Biochemist: The target is the DNA replication complex GINS protein PSF3 from Vairimorpha: MNLLPLEDIVNAETKIKVVFNHKINNFGFLINDTTQDIEVGVKVDVPLYIAQFLLENKHCTLVNEILSEEIKNDLRANSSIINLNLLYTYFYYFISNFEDNDYVLNIMFSRYNCLFKLILKERLDEDDLYILDVSEKKVITTARKYFLLYRTFFIKS

The starting design is an 84-residue minibinder: SRFFKILMAFQDRPIPSIDGIDPEVEELLDKLKKKSKESKKNGNEKIADDAIGAAIFVIVIAKYKPTEKEIEGIKKVVEEVLNQ

This is the structural model for those sequences.
């Protein structure tokens, strides 16, 4: 997903809690510790870009799964009623850093029957939009522009 | 574009070029897809997004088997987008 400059904001401001798999020399500054070493089992909140580096090099694991099996089951069963913004701000962008793109798209696709109803709805209210991710809101607002244009062709001007 | 691929996944039907879609509507969708690609190549991201938004709208309307009059309305929307 290409949501510039959103990538820079999420990378800089989002913190991920990781736990180190082995002792790491000279990295104590990540935990504001007077020692320079990180011991096995220490949990640290790090920026997303640092977390990705540490995870790719297998220095740490996530303390909490990004999407637990319970949440994944809920998304599979009742995806359209779940408020994605309560799980993560900018949900689709965030989880695309950790999940397969096909999985992320399948979640988005499973919610699209709800979105299609909103595109043709005469008026949207805040309750309709409040459960939607920013990407979903963009889809709706972009398509509704043309639904509203379409309606003008049936009204004498 | 990713929006267009996303929209194609929500169709209840097999590949739209063969079953259930009015050929005129399918042709309009192809024109919108081409417009989006050309606009993105030319650096016109807003126009490219508009073409995808119009395609999403057309797909949603097409799902309900539009009447001849509704198809004329769809053509007018598409014409507005293509003339950007």

Where does it sit?

Structural biologist: On a largely helical surface rich in aromatic residues. Binder helix 1 lies against the target's L105, M108, F109 and Y112. Helices 3 and 4 cover target residues from F116 and L120 to Y146, Y150 and F153, while the binder's D49 and D50 pair with the target's K138 and K145. Every structure and every shift in binding here comes from prediction, not measurement.

Biochemist: What does S36A do to the binder?

Structural biologist: The modelled interface improves, and this mutant becomes the baseline, the best design so far. Position 36, in helix 2, has no lasting target contact as either residue, so contacts don't explain the gain. Alanine favors helices more than serine does and may steady the fold.

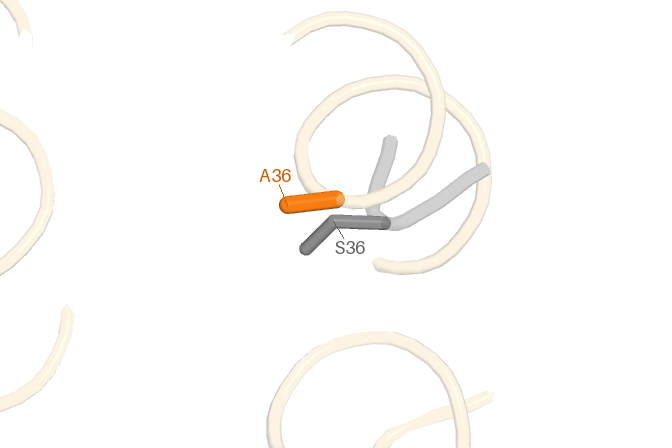
S36A, with no target residue near enough to draw; close-ups show the old side chain in gray, the new in orange and target residues in blue. Each close-up shows one of several predicted models, with close polar atoms joined by dashes; the text goes by what most predictions agree on, which may be fewer bonds.

Biochemist: And G73I, in helix 4?

Structural biologist: The modelled interaction gets far weaker, so glycine stays. It only grazes the target's Y150 and F153, and with isoleucine no reliable pose emerges. A branched side chain may be hard to fit in this particular design, but that is a guess.

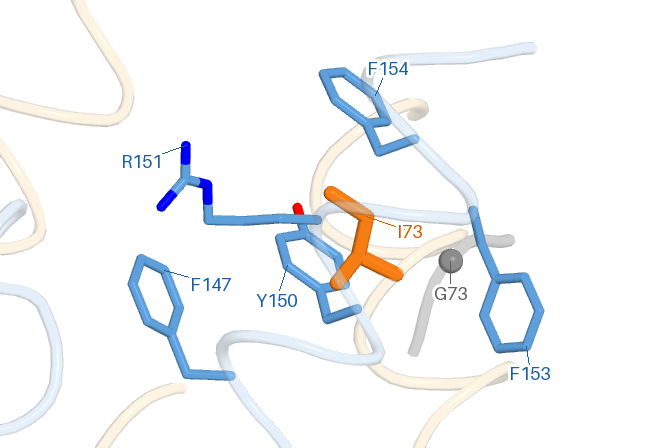
G73I laid onto the earlier pose, near target Y150, F153 and F154.

Biochemist: What about P14L, in helix 1?

Structural biologist: The modelled interaction gets stronger, and the baseline takes up the change. Proline made no consistent contact, whereas leucine rests against the target's F109 and Y112. Binder F3 and I6 also gain contacts, though Y64 and V77 lose some. Leucine probably helps by covering aromatic surface and by restoring the backbone NH that proline lacks.

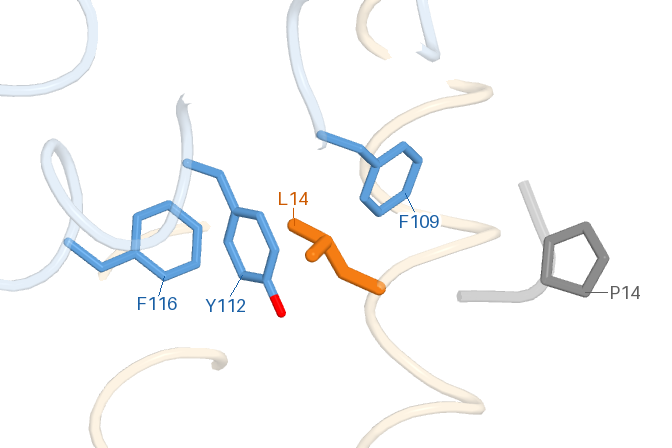
P14L beside target F109, Y112 and F116, with the old binder laid onto the new pose.

Biochemist: How does V77W fare?

Structural biologist: The modelled interface deteriorates sharply, and valine is kept. From helix 4 it nestles among the target's Y146, L149 and Y150. Tryptophan loses Y146, binder I74 and K76 lose their packing, and D50 loses its hydrogen bond to Y146. The large ring seems to push its neighbors off the target.

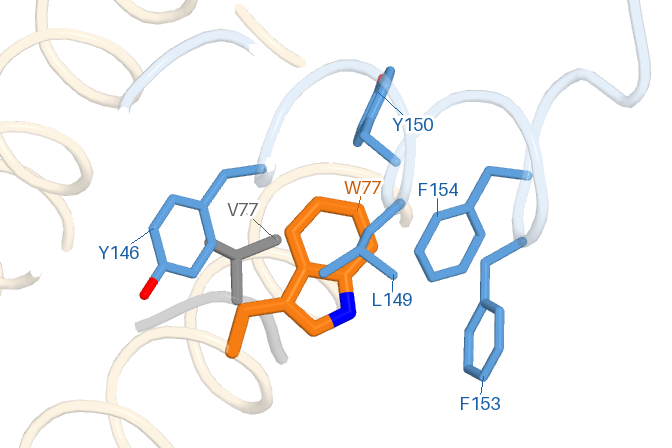
V77W among target Y146, L149, Y150 and F153.

Biochemist: Does E45Q matter?

Structural biologist: The modelled interface is essentially unchanged, so the baseline stands. This helix 3 glutamate has no stable partner here, and glutamine merely brushes the target's N2. The charge appears to count for little at this edge.

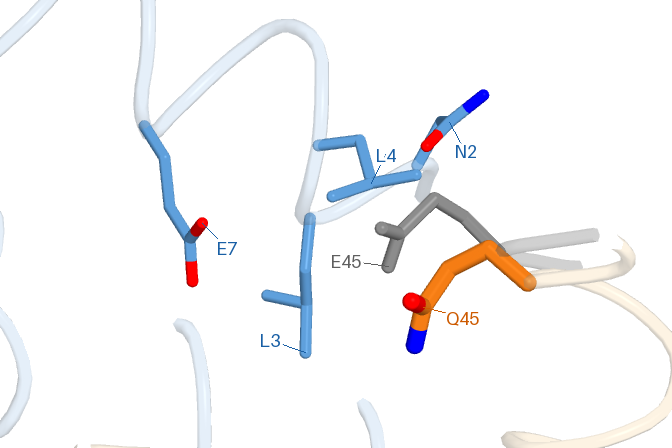
E45Q near target N2, L3, L4 and E7.

Biochemist: And K63R, further along that helix?

Structural biologist: The modelled interaction holds level, and the change is set aside. Lysine skims the target's Y112 and N113, while arginine lies against Y112 and F116, as suits its flat guanidinium group. Binder Y64 regains target L120, but F10 loses L105, so gains and losses may cancel.

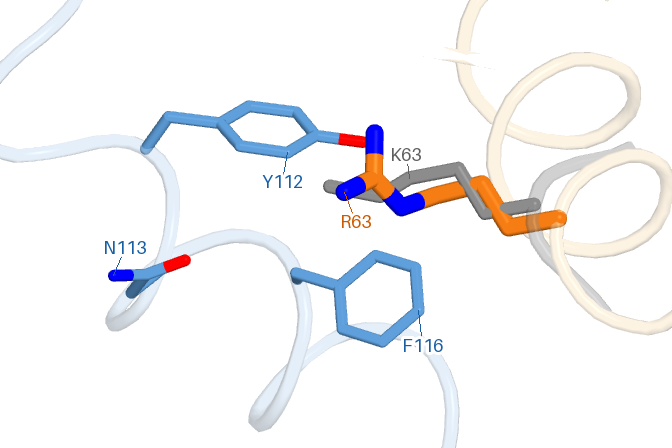
K63R with target Y112, N113 and F116.

Biochemist: What happens with I6H, A9I, A54I and V60W together?

Structural biologist: The modelled interface deteriorates, and none is kept. In helix 1, I6 sat against the target's S96, N101, V104 and L105; the more polar histidine hardly reaches S96 and N101, and I9 loses alanine's contact with L105. In helix 3, I54 adds target A143 and F147 to Y146, while W60 gives up L120 for Y112 and N113. The pose moves, and binder R13 and L14 lose aromatic contacts. Helix 1 looks loosened, but this mutant can't tell us which change is responsible.

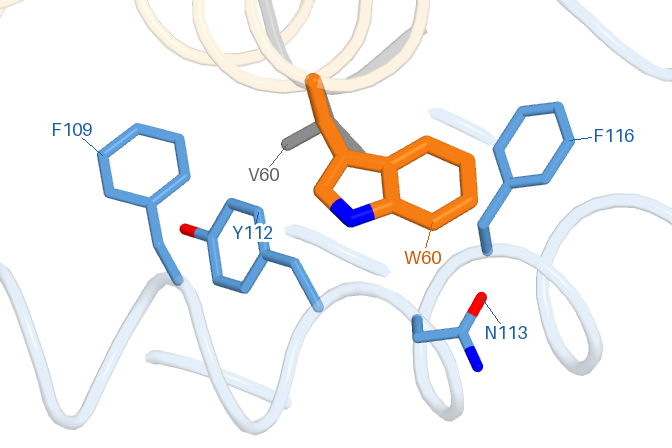
V60W by target F109, Y112, N113 and F116, with the old binder laid onto the new pose.

Biochemist: What does L14I do?

Structural biologist: It leaves the modelled interaction about as strong, and leucine stays. Isoleucine meets the same target rings, F109 and Y112, so the branching seems unimportant.

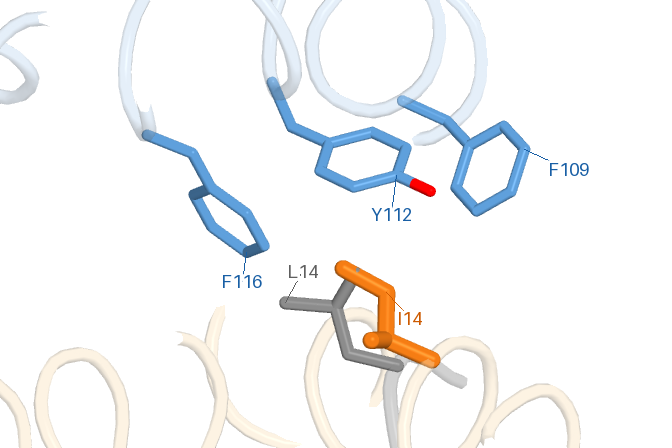
L14I next to target F109, Y112 and F116.

Biochemist: How about G53T, F57N, I59V and E70Q?

Structural biologist: The modelled interaction gets much weaker, and all are dropped. In helix 3, G53 lay close to the target's V139, T142, A143 and Y146, whereas threonine only grazes K138. F57 spanned A143, Y146, F147 and Y150, but asparagine keeps just A143. V59 loses a faint touch on F116, and Q70, in helix 4, trades Y150 and F154 for F153. The pose shifts, breaking the salt bridge from binder D50 to target K145. Crowding at 53 and lost hydrophobic cover at 57 are both plausible causes, neither tested alone.

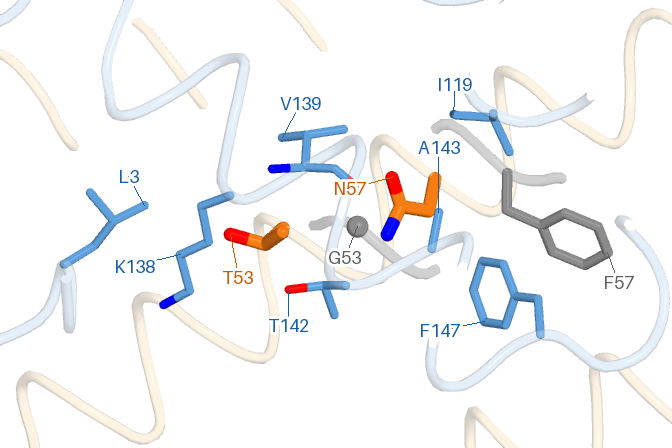
F57N and G53T near target V139, T142, A143 and F147.

Biochemist: Back at position 73, what does G73A give?

Structural biologist: A comparable modelled interface, so the baseline keeps glycine. Alanine's methyl reaches the target's Y150, F153 and F154, where glycine scarcely met Y150. A small side chain apparently fits, without a net benefit.

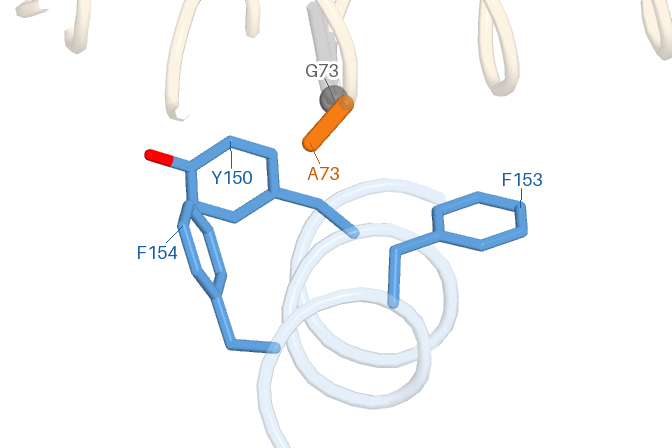
G73A against target Y150, F153 and F154.

Biochemist: And R2V, F3R, I6V and K76G?

Structural biologist: The modelled interaction gets weaker, and the baseline is retained. Binder R2 hydrogen-bonded to the target's N101 and the backbone of S96 and E99; valine can't, and rests on Y93. R3 gains a salt bridge to target E7 but abandons phenylalanine's packing on Y92 and Y93. V6 touches M108 in place of isoleucine's broader patch, and G76 nearly loses F153. The new charge pair doesn't appear to repay these combined losses.

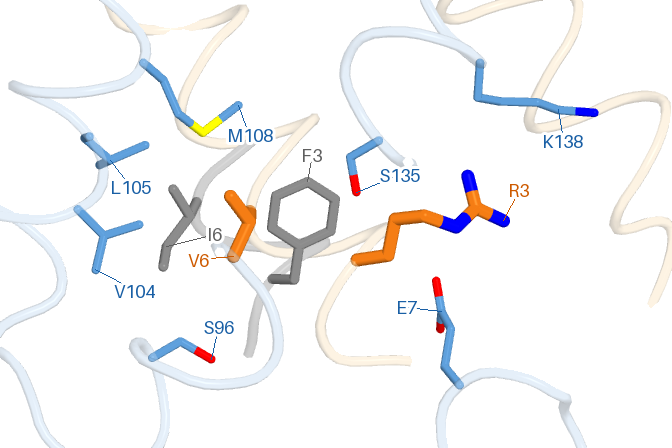
I6V and F3R with target E7, V104, L105, M108 and S135.

Biochemist: What about L14V?

Structural biologist: There is little difference in the modelled interface, and leucine remains. The shorter valine keeps the target's F109 but not Y112. Since leucine, isoleucine and valine do equally well, replacing proline and reaching F109 may be what counts.

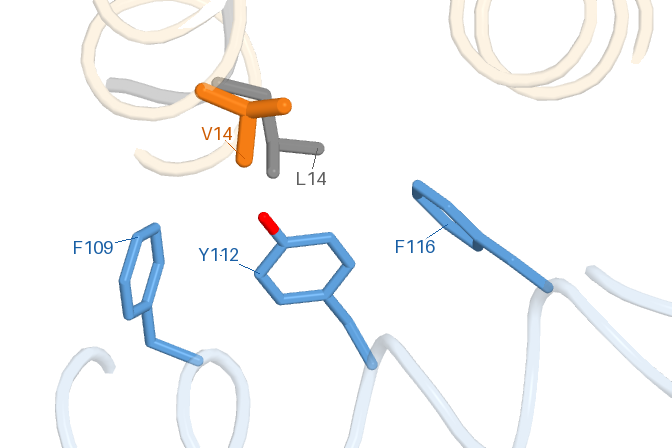
L14V beside target F109, Y112 and F116.

Biochemist: And A54I by itself?

Structural biologist: The modelled interface deteriorates, so alanine stays. Both residues touch the target's Y146, but with isoleucine, binder E80 loses L149 and Q84 loses its hydrogen bond to Y146. The extra bulk may displace the end of helix 4, and could have contributed to the earlier combination's decline.

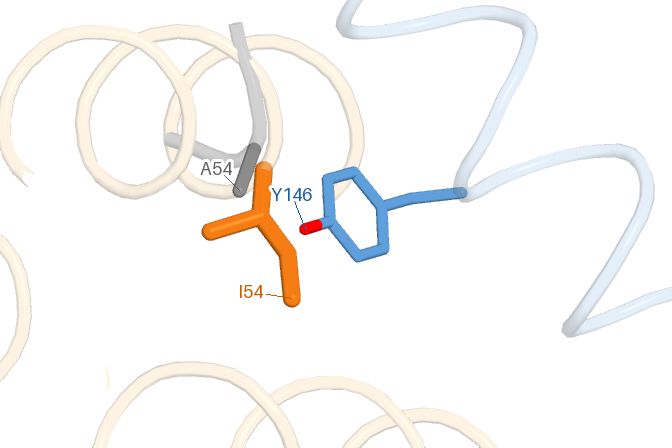
A54I against target Y146.

Biochemist: What comes of E45D, F57L, E70Q and V77L?

Structural biologist: The modelled interaction is much the same, and the baseline doesn't move. L57 keeps the target's Y146 and F147, and L77 keeps Y146 and L149. Both lose Y150, which binder I61 picks up. Q70 loosens its hold on Y150 and F154, and D45 just brushes P5. In this combination, leucine seems hydrophobic and compact enough for both 57 and 77.

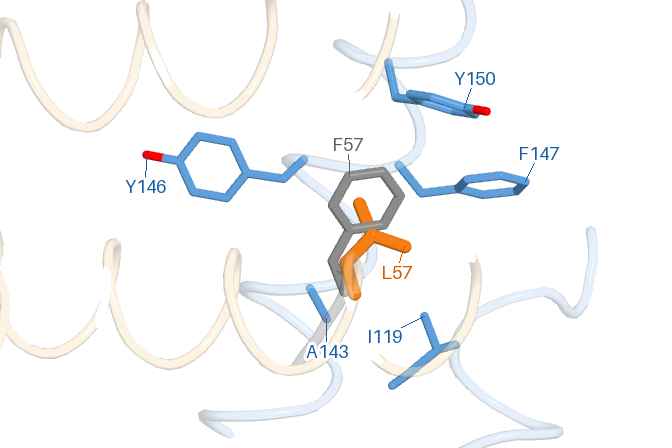
F57L among target A143, Y146, F147 and Y150.

Biochemist: Does E70G make a difference?

Structural biologist: The modelled interface neither improves nor deteriorates appreciably, and glutamate is kept. Its packing on the target's Y150 and F154 gives way to a backbone hydrogen bond with Y150, while binder I61 replaces I74 against that ring. The side chain at 70 looks dispensable.

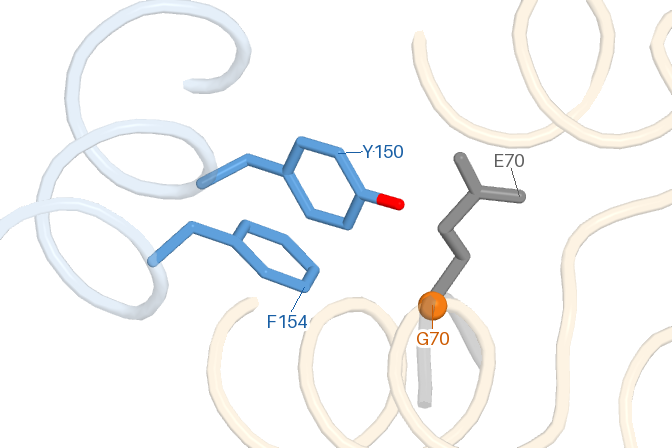
E70G near target Y150 and F154.

Biochemist: What about F10L, K63R, Y64Q and G73I together?

Structural biologist: The modelled interaction gets stronger, and this mutant is the new baseline. L10 keeps phenylalanine's target partners, L105, M108, F109 and Y112. R63 hydrogen-bonds to N113 and lies on F116, while Q64, like tyrosine, only skims L120. I73 now fits against Y150, F153 and F154. Binder R13, I52 and I61 gain packing, although I6, L14 and D50 lose contacts.

G73I alone was very damaging and K63R alone was neutral, so context matters. The accompanying changes, or the P14L adopted since that G73I mutant, may let the binder settle with room for isoleucine. No single change can claim the gain.

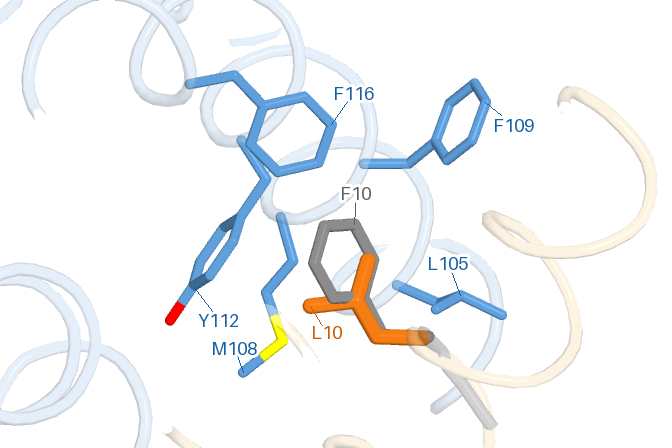
F10L with target L105, M108, F109 and Y112.

Biochemist: How do R2K, F3L, K40Y and E45Q fare?

Structural biologist: The modelled interface stays about level, so they aren't adopted. K2 still hydrogen-bonds to the target backbone at S96 and E99. L3 keeps Y93 but loses Y92, M108 and S135. Y40, in helix 2, forfeits lysine's salt bridge to target E7, and Q45 leaves P5 for a slight touch on N2. Keeping a donor at 2 and a hydrophobic residue at 3 may be enough.

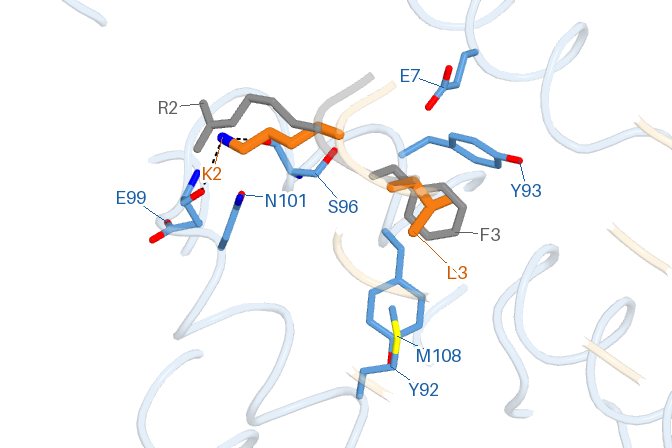
R2K and F3L near target Y92, Y93, S96, E99 and N101.

Biochemist: And reversing a charge with R13E?

Structural biologist: The modelled interaction hardly changes, and arginine stays. Glutamate loses the hydrogen bond to the target's N106 but still lies against L105 and F109. Binder S1 and K40 also let go of target E7. The side chain's nonpolar stem may matter more than its charge.

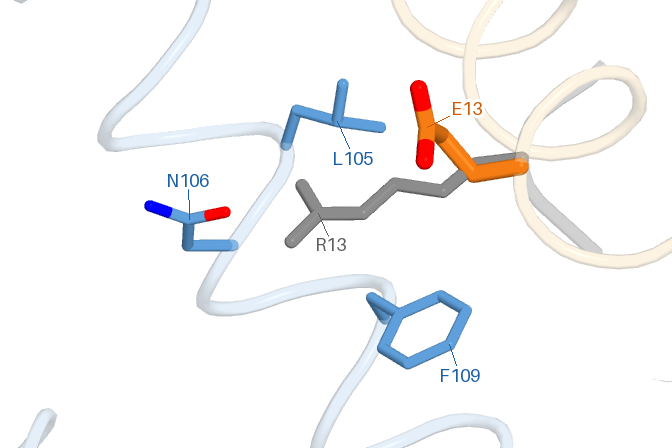
R13E beside target L105, N106 and F109.

Biochemist: Which design comes out best overall?

Structural biologist: The one carrying F10L, P14L, S36A, K63R, Y64Q and G73I. Its modelled interaction is far stronger than the starting design's, and its interface is confidently predicted: SRFFKILMALQDRLIPSIDGIDPEVEELLDKLKKKAKESKKNGNEKIADDAIGAAIFVIVIARQKPTEKEIEIIKKVVEEVLNQ

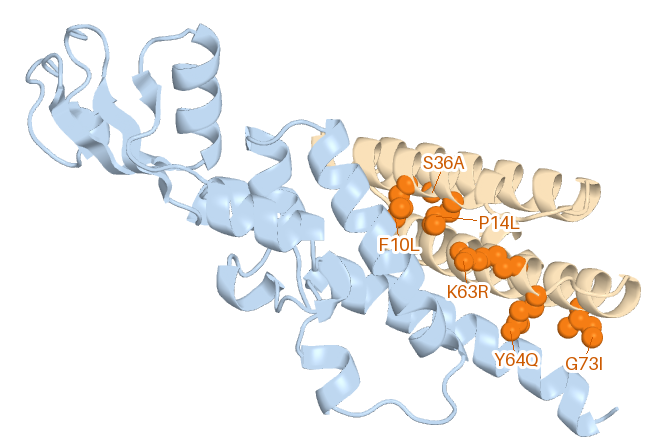
The final complex, with the target pale blue, the binder pale orange and side chains that differ from the start as orange spheres.

Biochemist: So what does this target want from a binder?

Structural biologist: The predictions favor well-fitted hydrophobic side chains on its aromatic patches. Along the target's L105 to Y112, that means isoleucine at binder position 6, leucine or phenylalanine at 10, and an aliphatic residue at 14. At Y146 to F154, it means phenylalanine or leucine at 57, valine or leucine at 77, and alanine at 54. Binder I56 and V60 cover target F116. Isoleucine at 73 is favored only in a suitable background; glycine and alanine fitted without the later changes.

Around that core, the favored design has a hydrogen-bond donor at 2, a hydrophobic residue at 3, arginine at 63, and aspartates at 49 and 50 facing the target's lysines. Charge at 13, 45 and 70 seems to matter little. The predictions disfavor proline at 14, tryptophan at 77 and isoleucine at 54. Evidence from combined changes also cautions against polar residues at 3, 6 or 57 and added bulk at 53 or 60.